The target is an effector-binding domain-containing protein from Microbacteriaceae, possibly a single domain of it: MPESAPVVELKPLPAVSLHEVVDTAPGFGPENIAPLIGPLYGRLVPALDQAGVPVRDPSTIYYTGDGSMLDADGTVQVHVGFPAEEGDAGGAFDTVQLEQVPLAATLVHLGTMDGIGDSWMALNAWVEQNGYRFAGACREVYLVSESESQEDWVTELQWPVERIG

The starting binder is a 118-residue nanobody (VHH): EVQLQESGGGLVQAGGSLRLSCAASGSTFSNLILGWYRQAPGKQREVVAVINSGGNTEYVDSVKGRFTISRDNAKNTVYLQMNSLKPEDTAVYYCNVRLPIPSGYREWGKGTLVTVSS

The predicted pose of the binder on its target:
């Protein structure tokens, strides 16, 4: 038996509005993405404060690109956002809405971001073994992320899926 | 974790052909984005070709029309057919697998040398 199996949950995801900031990564992989995350939060939190908008947990990280699978031109956009509410003032950030997802496979990652790739692979293995395929863009929702050490962080991985067949 | 094994490299004369293979073990292959990269002496590693889970492909301009990437999910193997080889194609070729998530898992093979003589 492998180590204790992660618990995958199938559920819909509600639409969510985010105040966000964005930066471009030089390519795929955690080595290219991870260095952007701290600075993105470091831009967004002060911008929300300057606008008089409260920071509301949890934050979401998601990715967009120009559709290219080649990583030579830095086509990956890294989005970091906190929940937005109607009536919030604008500021040095954009406000976007992520659409409702009818069904997603989700998995809770515990601990530091160093291990998040293994958690994504565990989710992938479950999806393949259980007769689903990926059907949309992933999200990382940071349910607990207050400590600098990250040892007590709780991150929900969310991958839209559809049943095969 | 995925372990990758390349084969098919070697010495070939300009105009010739080679077929590279990369077999994966340790995980299922079907959702992964698969790719071939190369690194010539003194240069940075560059992407050559990628193929996604749906079979869609993309190529760097310098190899379009000459190279073809393909995958066989039943064998957990990705291939690179290289035709009309030029001396500028000389490099160590690496296979790569990754999830279609930028922050997600990716893994590299150990590389196979392709030398194209003029």
């Amino acid at each position: 038996m492998p180590e204790s199996a992660p618990v995958v949950e199938l559920k819909p995801l509600p639409a969510v509005s985010l105040h966000e900031v964005v930066d471009t990564a030089p390519g795929f992989g955690p080595e290219n993405i991870a260095p952007l995350i701290g600075p993105l939060y470091g831009r967004l939190v002060p911008a929300l404060d300057q606008a008089g908008v409260p920071v509301r947990d949890p934050s979401t990280i998601y990715y967009t690109g120009d559709g290219s699978m080649l990583d030579a031109d830095g086509t990956v956009q890294v989005h970091v956002g906190f929940p937005a509410e109607e009536g919030d003032a604008g500021g040095a950030f954009d406000t976007v809405q992520l659409e409702q997802v009818p069904l997603a496979a989700t998995l809770v990652h515990l601990g530091t971001m160093d291990g998040i790739g293994d958690s994504w692979m565990a989710l992938n293995a479950w999806v393949e073994q259980n007769g689903y395929r990926f059907a949309g863009a992933c999200r990382e929702v940071y349910l607990v992320s207050e400590s600098e050490s990250q040892e007590d962080w709780v991150t929900e991985l969310q991958w839209p899926v559809e049943r095969i067949g | 974790e995925v372990q990758l094994q390349e084969s098919g490299g070697g010495l070939v004369q300009a105009g010739g052909s080679l077929r590279l293979s990369c077999a994966a073990s340790g995980s299922t292959f079907s959702n992964l984005i698969l790719g071939w990269y190369r690194q010539a002496p003194g240069k940075q590693r560059e992407v050559v070709a990628v193929i996604n889970s749906g079979g869609n492909t993309e190529y760097v301009d310098s190899v379009k029309g000459r190279f073809t990437i393909s995958r066989d999910n039943a064998k957990n193997t990705v291939y690179l057919q290289m035709n009309s080889l030029k001396p500028e194609d000389t490099a160590v070729y690496y296979c790569n697998v990754r999830l279609p998530i930028p922050s997600g898992y990716r893994e590299w093979g150990k590389g196979t040398l392709v030398t194209v003589s003029s």

The target site includes helical residues such as Trp120, Met121, Asn124 and Glu128, the strand aromatics Tyr63, Phe134 and Trp159, and loops around Phe28 and from Gly67 to Gly74. Numbering is sequential along each chain rather than by an antibody scheme.

None of these binders has been made or tested, so every structure and binding effect is a prediction. Each mutant is built from and compared with the parent sequence, meaning the best design so far. The starting nanobody has no reliably predicted position on the target.

## Mutant 1: Asn52Asp

Asn52Asp, in CDR2, is computed to be strongly favorable. The nanobody now takes a defined pose, with Asp52 against target Met69. The edit adds a negative charge with little change in shape, and contact with a methionine does not explain so large a gain. Asp52 is carried forward.

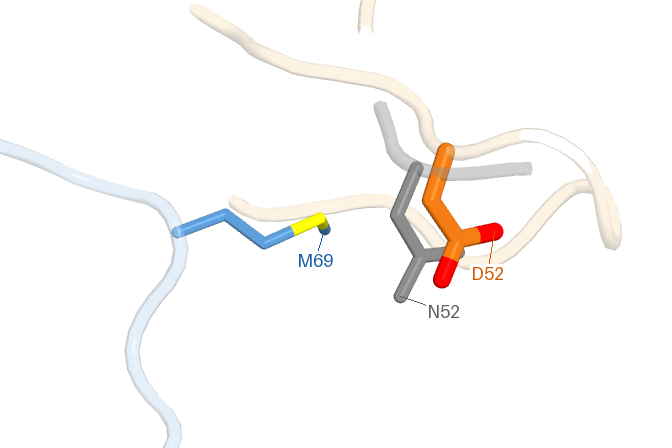
Asn52Asp beside target Met69, with the old side chain in gray, the new one in orange and the target in blue. Throughout, dashed lines are the polar contacts of just the one model drawn; the discussion ignores those that don't recur across predictions.

## Mutant 2: Thr28Leu/Ser53Ile

Thr28Leu/Ser53Ile comes out far behind in the prediction. In CDR1, Thr28 grazes target Glu128, while Leu28 only brushes that residue, Asn124 and Ala125. In CDR2, neither side chain at position 53 finds a steady partner. Both edits may add hydrophobic surface that this pose fails to bury, though their effects cannot be separated.

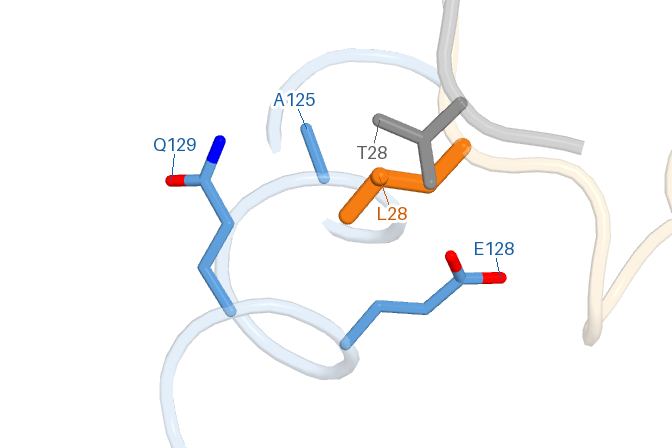
Thr28Leu with target Ala125, Glu128 and Gln129.

## Mutant 3: Asn31Val

The CDR1 edit Asn31Val is computed to be unfavorable. Asn31 hydrogen-bonds to target Asn124 and, through its backbone, to target Glu128. Valine only skims both, and binder Glu58 also loses its bond to the backbone of target Leu70. The lost polar contacts are a likely cost, since valine's side chain cannot hydrogen-bond.

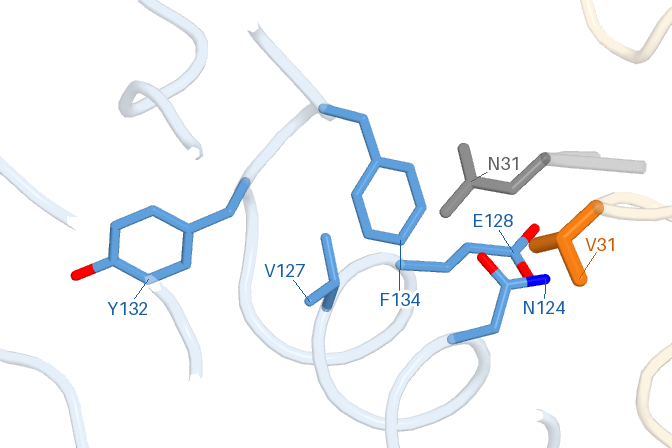
Asn31Val among target Asn124, Glu128, Tyr132 and Phe134.

## Mutant 4: Ser53Ile/Ile101Asp

With Ser53Ile/Ile101Asp, the design comes out ahead in the prediction. Ile53 rests on target Phe134, where serine had no stable contact. In CDR3, Asp101 keeps isoleucine's packing against target Trp120 and Trp159, gives up Cys138 and adds a hydrogen bond to Asn124.

The pose shifts, and binder Asn31 leaves target Asn124 and Glu128 to bond with the backbone of Tyr132 and Phe134. Neither edit can take the credit alone, and both join the parent sequence.

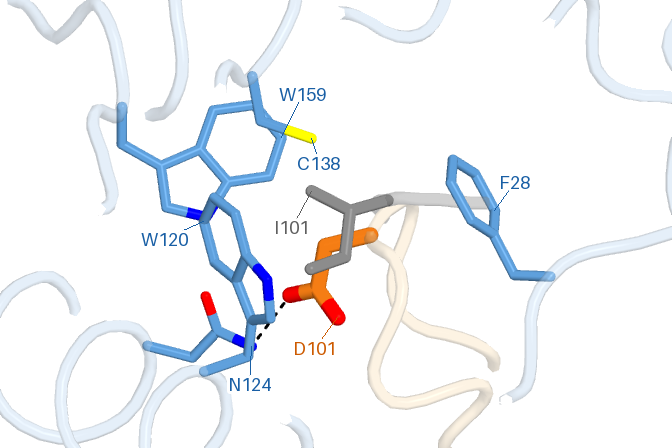
Ile101Asp with target Trp120, Asn124, Cys138 and Trp159.

## Mutant 5: Gly104Phe

Gly104Phe, in CDR3, is computed to be strongly unfavorable. Glycine lightly touches target Phe28 and Gly29, whereas the new ring reaches target Tyr63, Ile116, Trp120 and Glu140. The binder moves, however, and its Asn31 loses contacts with target Tyr132 and Arg133. Making room for the ring seems to cost more than the added packing returns.

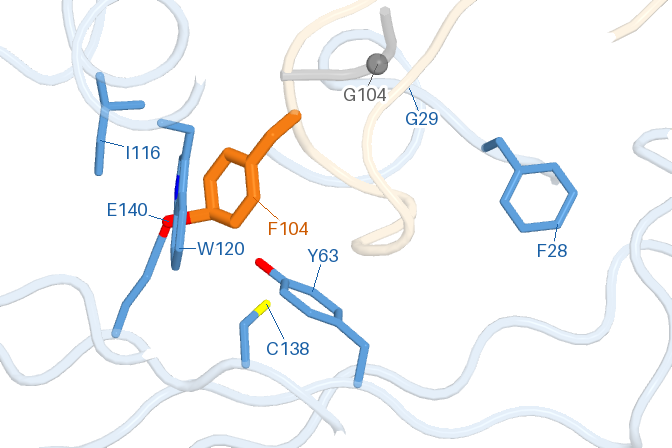
Gly104Phe among target Phe28, Tyr63, Ile116, Trp120 and Glu140.

## Mutant 6: Pro102Phe

The prediction puts Pro102Phe far behind the parent sequence. This CDR3 proline nestles against target Phe28, Tyr63 and Trp120, with a backbone-to-backbone hydrogen bond to Gly29. Phenylalanine loses that bond and the Trp120 contact, reaching target Thr64 and Gly65 in an altered pose. Proline's compact ring probably both fits the aromatic pocket and shapes the loop.

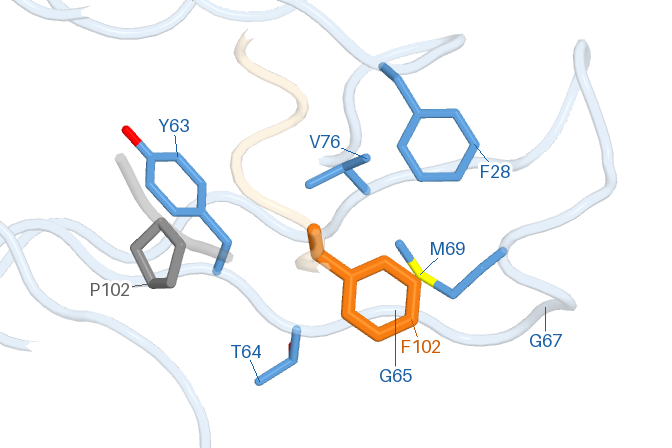
Pro102Phe near target Phe28, Tyr63, Thr64 and Gly65, with the old binder laid onto the new pose.

## Mutant 7: Ser103Asn/Tyr105Met

Together, Ser103Asn/Tyr105Met are computed to be highly unfavorable. Both original CDR3 residues lie against target Met121, and Ser103 also meets target Gly117. The mutant cannot be placed reliably. Crowding at 103 and loss of the ring at 105 are both possible causes.

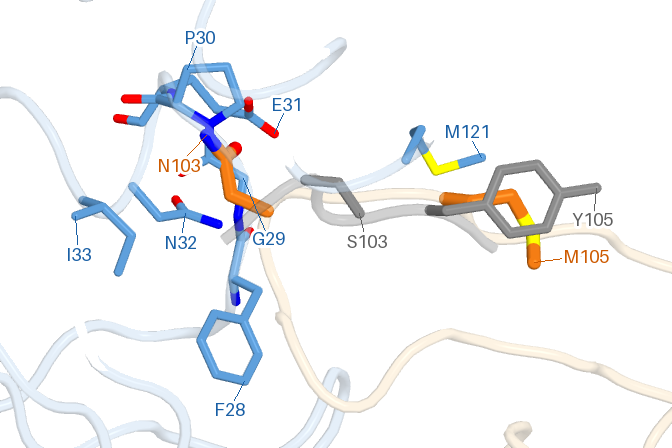
Ser103Asn/Tyr105Met laid onto the earlier pose, near target Phe28 through Ile33 and Met121.

## Mutant 8: Thr28Leu

Thr28Leu on its own comes out ahead in the prediction. Threonine's hydrogen bond and packing with target Glu128 give way to leucine packing against target Asn124, while the backbones of binder Ser30 and Asn31 gain bonds to Glu128. Leu28 is kept.

The parent sequence now holds both edits of mutant 2 and differs from that design only by Asp101. Their value therefore depends on context, perhaps on the shifted pose.

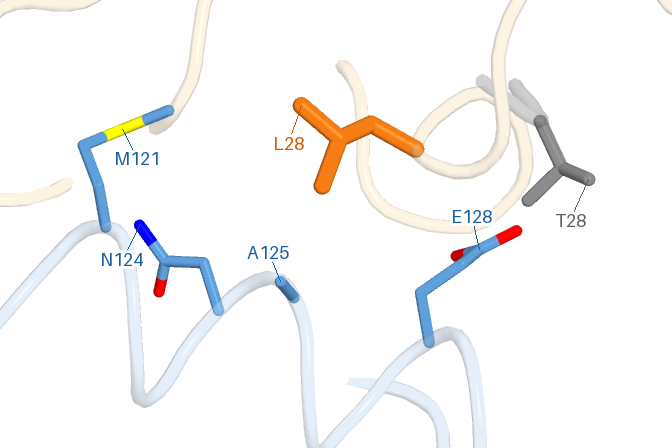
Thr28Leu beside target Met121, Asn124, Ala125 and Glu128.

## Mutant 9: Tyr105Val

Tyr105Val is computed to be unfavorable. Valine still meets target Met121, but binder Asn31 loses its backbone bond to target Glu128, and binder Leu99 parts from target Phe134. A broad aromatic ring may support the pose against methionine better than a short, branched side chain does.

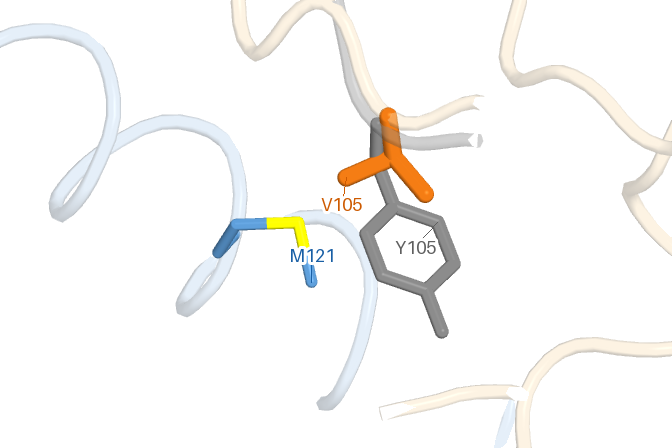
Tyr105Val next to target Met121.

## Mutant 10: Pro100Gly

In the prediction, the CDR3 edit Pro100Gly comes out behind. Proline sits against target Phe134 and Trp159, while glycine only brushes target Phe28, Cys138 and Trp159. Neighboring binder Leu99 also loses Phe134. Removing the ring takes away nonpolar surface and probably loosens the loop.

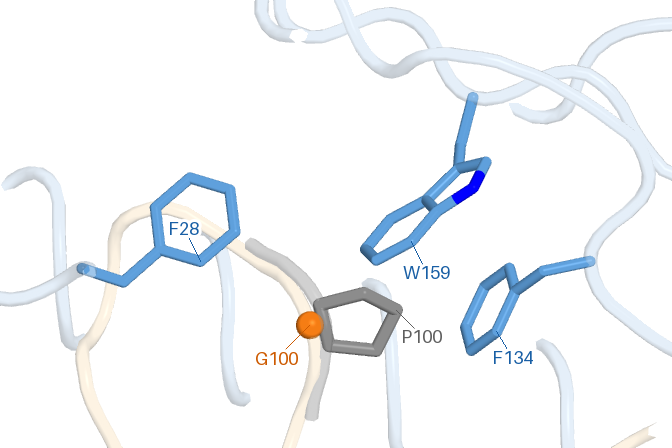
Pro100Gly with target Phe28, Phe134 and Trp159.

## Mutant 11: Asn31Lys/Leu99Met

Asn31Lys/Leu99Met is computed to be unfavorable by a wide margin. In the parent sequence, Asn31 bonds to target Glu128 and the backbone of Tyr132 and Phe134, while Leu99 in CDR3 contacts target Met121, Asn124 and Phe134. No dependable pose remains. Lysine is unlikely to reproduce the short amide's bonding pattern, but the methionine may also contribute.

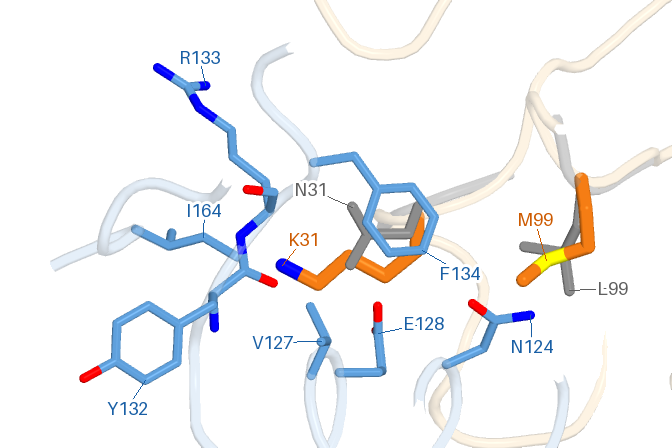
Asn31Lys/Leu99Met laid onto the earlier pose, with target Asn124, Glu128, Tyr132 and Phe134.

## Mutant 12: Tyr105Gly

Tyr105Gly comes out far behind in the prediction. Contact with target Met121 disappears at this position, as do the backbone bonds from binder Ser30 and Asn31 to target Glu128. The order of tyrosine, then valine, then glycine suggests that side-chain surface here helps steady the wider interface.

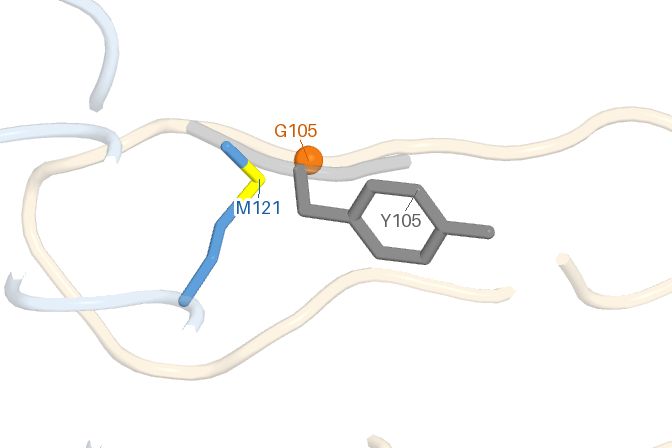
Tyr105Gly next to target Met121.

## Mutant 13: Tyr59Asn

Tyr59Asn, in CDR2, is computed to be roughly neutral. Either side chain only grazes target Leu70, so there appears to be little to gain or lose in this exchange. The parent sequence keeps Tyr59.

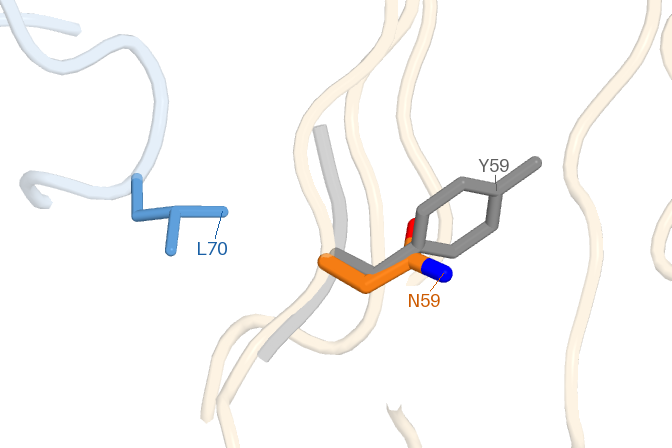
Tyr59Asn near target Leu70.

## Mutant 14: Leu28Arg/Asp101Leu

The prediction leaves Leu28Arg/Asp101Leu far behind. Both original residues engage target Asn124, Leu28 by packing and Asp101 by a hydrogen bond, and the mutant has no trustworthy pose. Leucine at 101 cannot make that side-chain bond, and arginine puts a charge at a packing position. Either could be responsible.

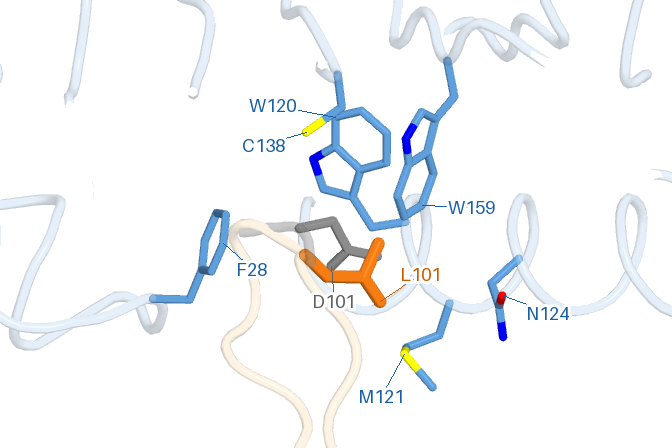
Asp101Leu among target Trp120, Met121, Asn124 and Trp159.

## Mutant 15: Leu28His

Leu28His is computed to be unfavorable. Histidine gives up the packing against target Asn124 and only skims Glu128, which loses its bonds to the backbones of binder Ser30 and Asn31. A flat, polar ring seems less suited to this helix face than an aliphatic side chain.

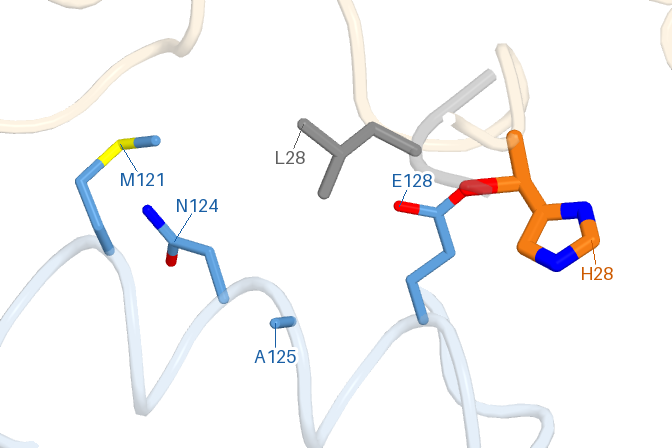
Leu28His beside target Asn124, Ala125 and Glu128.

## Mutant 16: Ile53Ser/Asp101Pro

Ile53Ser/Asp101Pro comes out a long way behind in the prediction. The edits remove the side chains that pack against target Phe134 and bond to target Asn124, and no reliable pose is found. Proline might also distort CDR3, which would hold three prolines in a row, but the individual effects are unresolved.

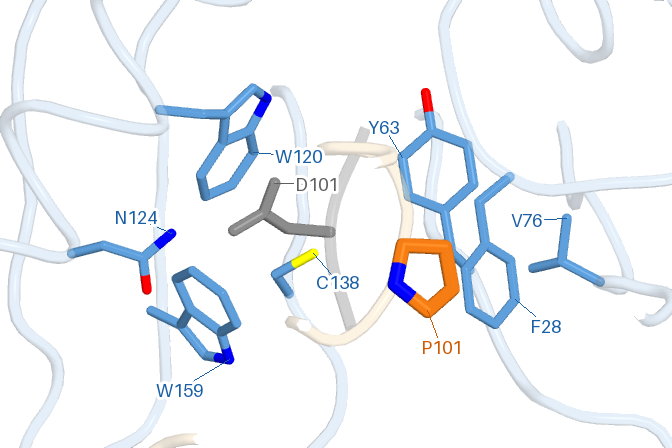
Asp101Pro with target Tyr63, Trp120, Asn124 and Trp159.

## Mutant 17: Leu28Ile/Leu32Phe

The CDR1 pair Leu28Ile/Leu32Phe is computed to be favorable. Packing at position 28 moves from target Asn124 to Ala125, whose methyl group is a natural partner for isoleucine. Position 32 has no consistent target contact before or after, and binder Leu99 loses target Phe134. These contacts do not clearly explain the gain. Both edits are carried forward.

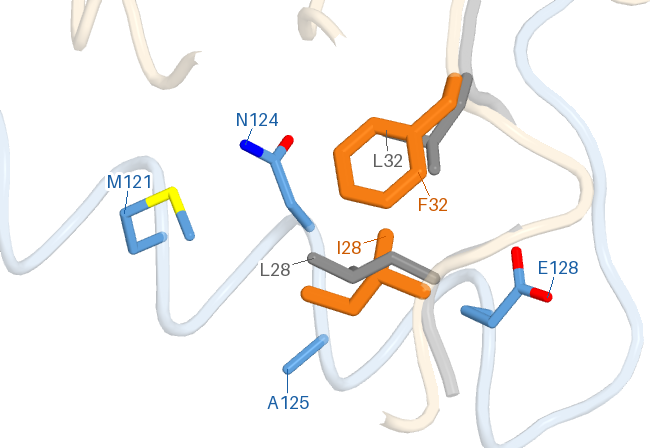
Leu28Ile/Leu32Phe with target Met121, Asn124, Ala125 and Glu128.

## Mutant 18: Pro102Val

Pro102Val is computed to be strongly unfavorable. Where proline fits against target Phe28, Tyr63 and Trp120 and bonds to Gly29, valine leaves the binder without a credible pose. Since both a large and a small hydrophobic replacement fare badly, proline's shape and backbone constraint probably matter more than hydrophobicity alone.

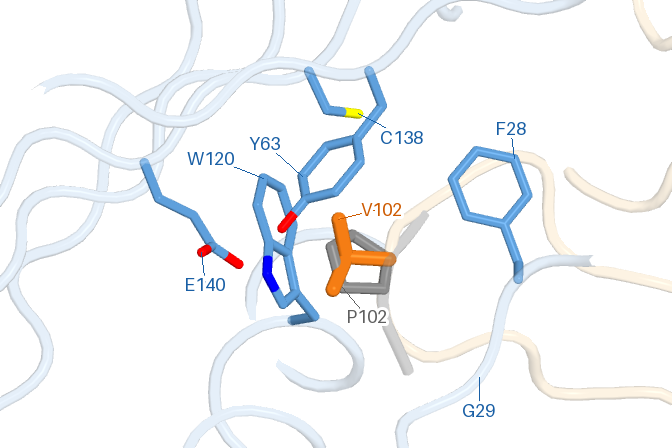
Pro102Val among target Phe28, Gly29, Tyr63 and Trp120.

## The resulting design and what the target favors

The best design is mutant 17, which carries Thr28Ile/Leu32Phe/Asn52Asp/Ser53Ile/Ile101Asp and comes out far ahead of the start, with a confidently predicted interface.

Its sequence is: EVQLQESGGGLVQAGGSLRLSCAASGSIFSNFILGWYRQAPGKQREVVAVIDIGGNTEYVDSVKGRFTISRDNAKNTVYLQMNSLKPEDTAVYYCNVRLPDPSGYREWGKGTLVTVSS

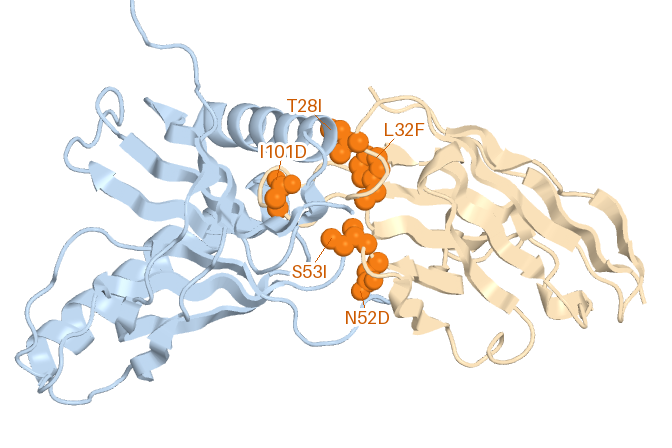
The final complex, with the target in pale blue, the binder in pale orange and side chains that differ from the start as orange spheres.

The predictions favor a compact, constrained CDR3 against the target's aromatics: Pro100 on target Phe134 and Trp159, and Pro102 among target Phe28, Tyr63 and Trp120. Between them, Asp101 combines packing with a hydrogen bond to target Asn124. Binder Leu99, Ser103 and Tyr105 gather around target Met121, with the aromatic ring preferred at 105.

In CDR1, they favor an aliphatic residue at 28, given Asp101, and a small amide at 31 that can bond to the target's strand backbone. The backbone of binder residues 29 to 31 holds target Glu128. In CDR2, they favor aspartate at 52, beside target Met69, while hydrophobic Ile53, never changed alone, covers target Phe134. Binder Tyr37, Val47, Val50, Glu58, Arg98 and Arg106 engage the target loop from Ser68 to Asp73, including a salt bridge from Arg106 to Asp73, although their preferences remain unexplored.

The predictions argue against replacing either proline, putting a bulky ring at 104, shrinking Tyr105, placing histidine at 28 or giving up the hydrogen bonds of Asn31. Losing Asp101 also looks costly, though that evidence comes only from paired edits.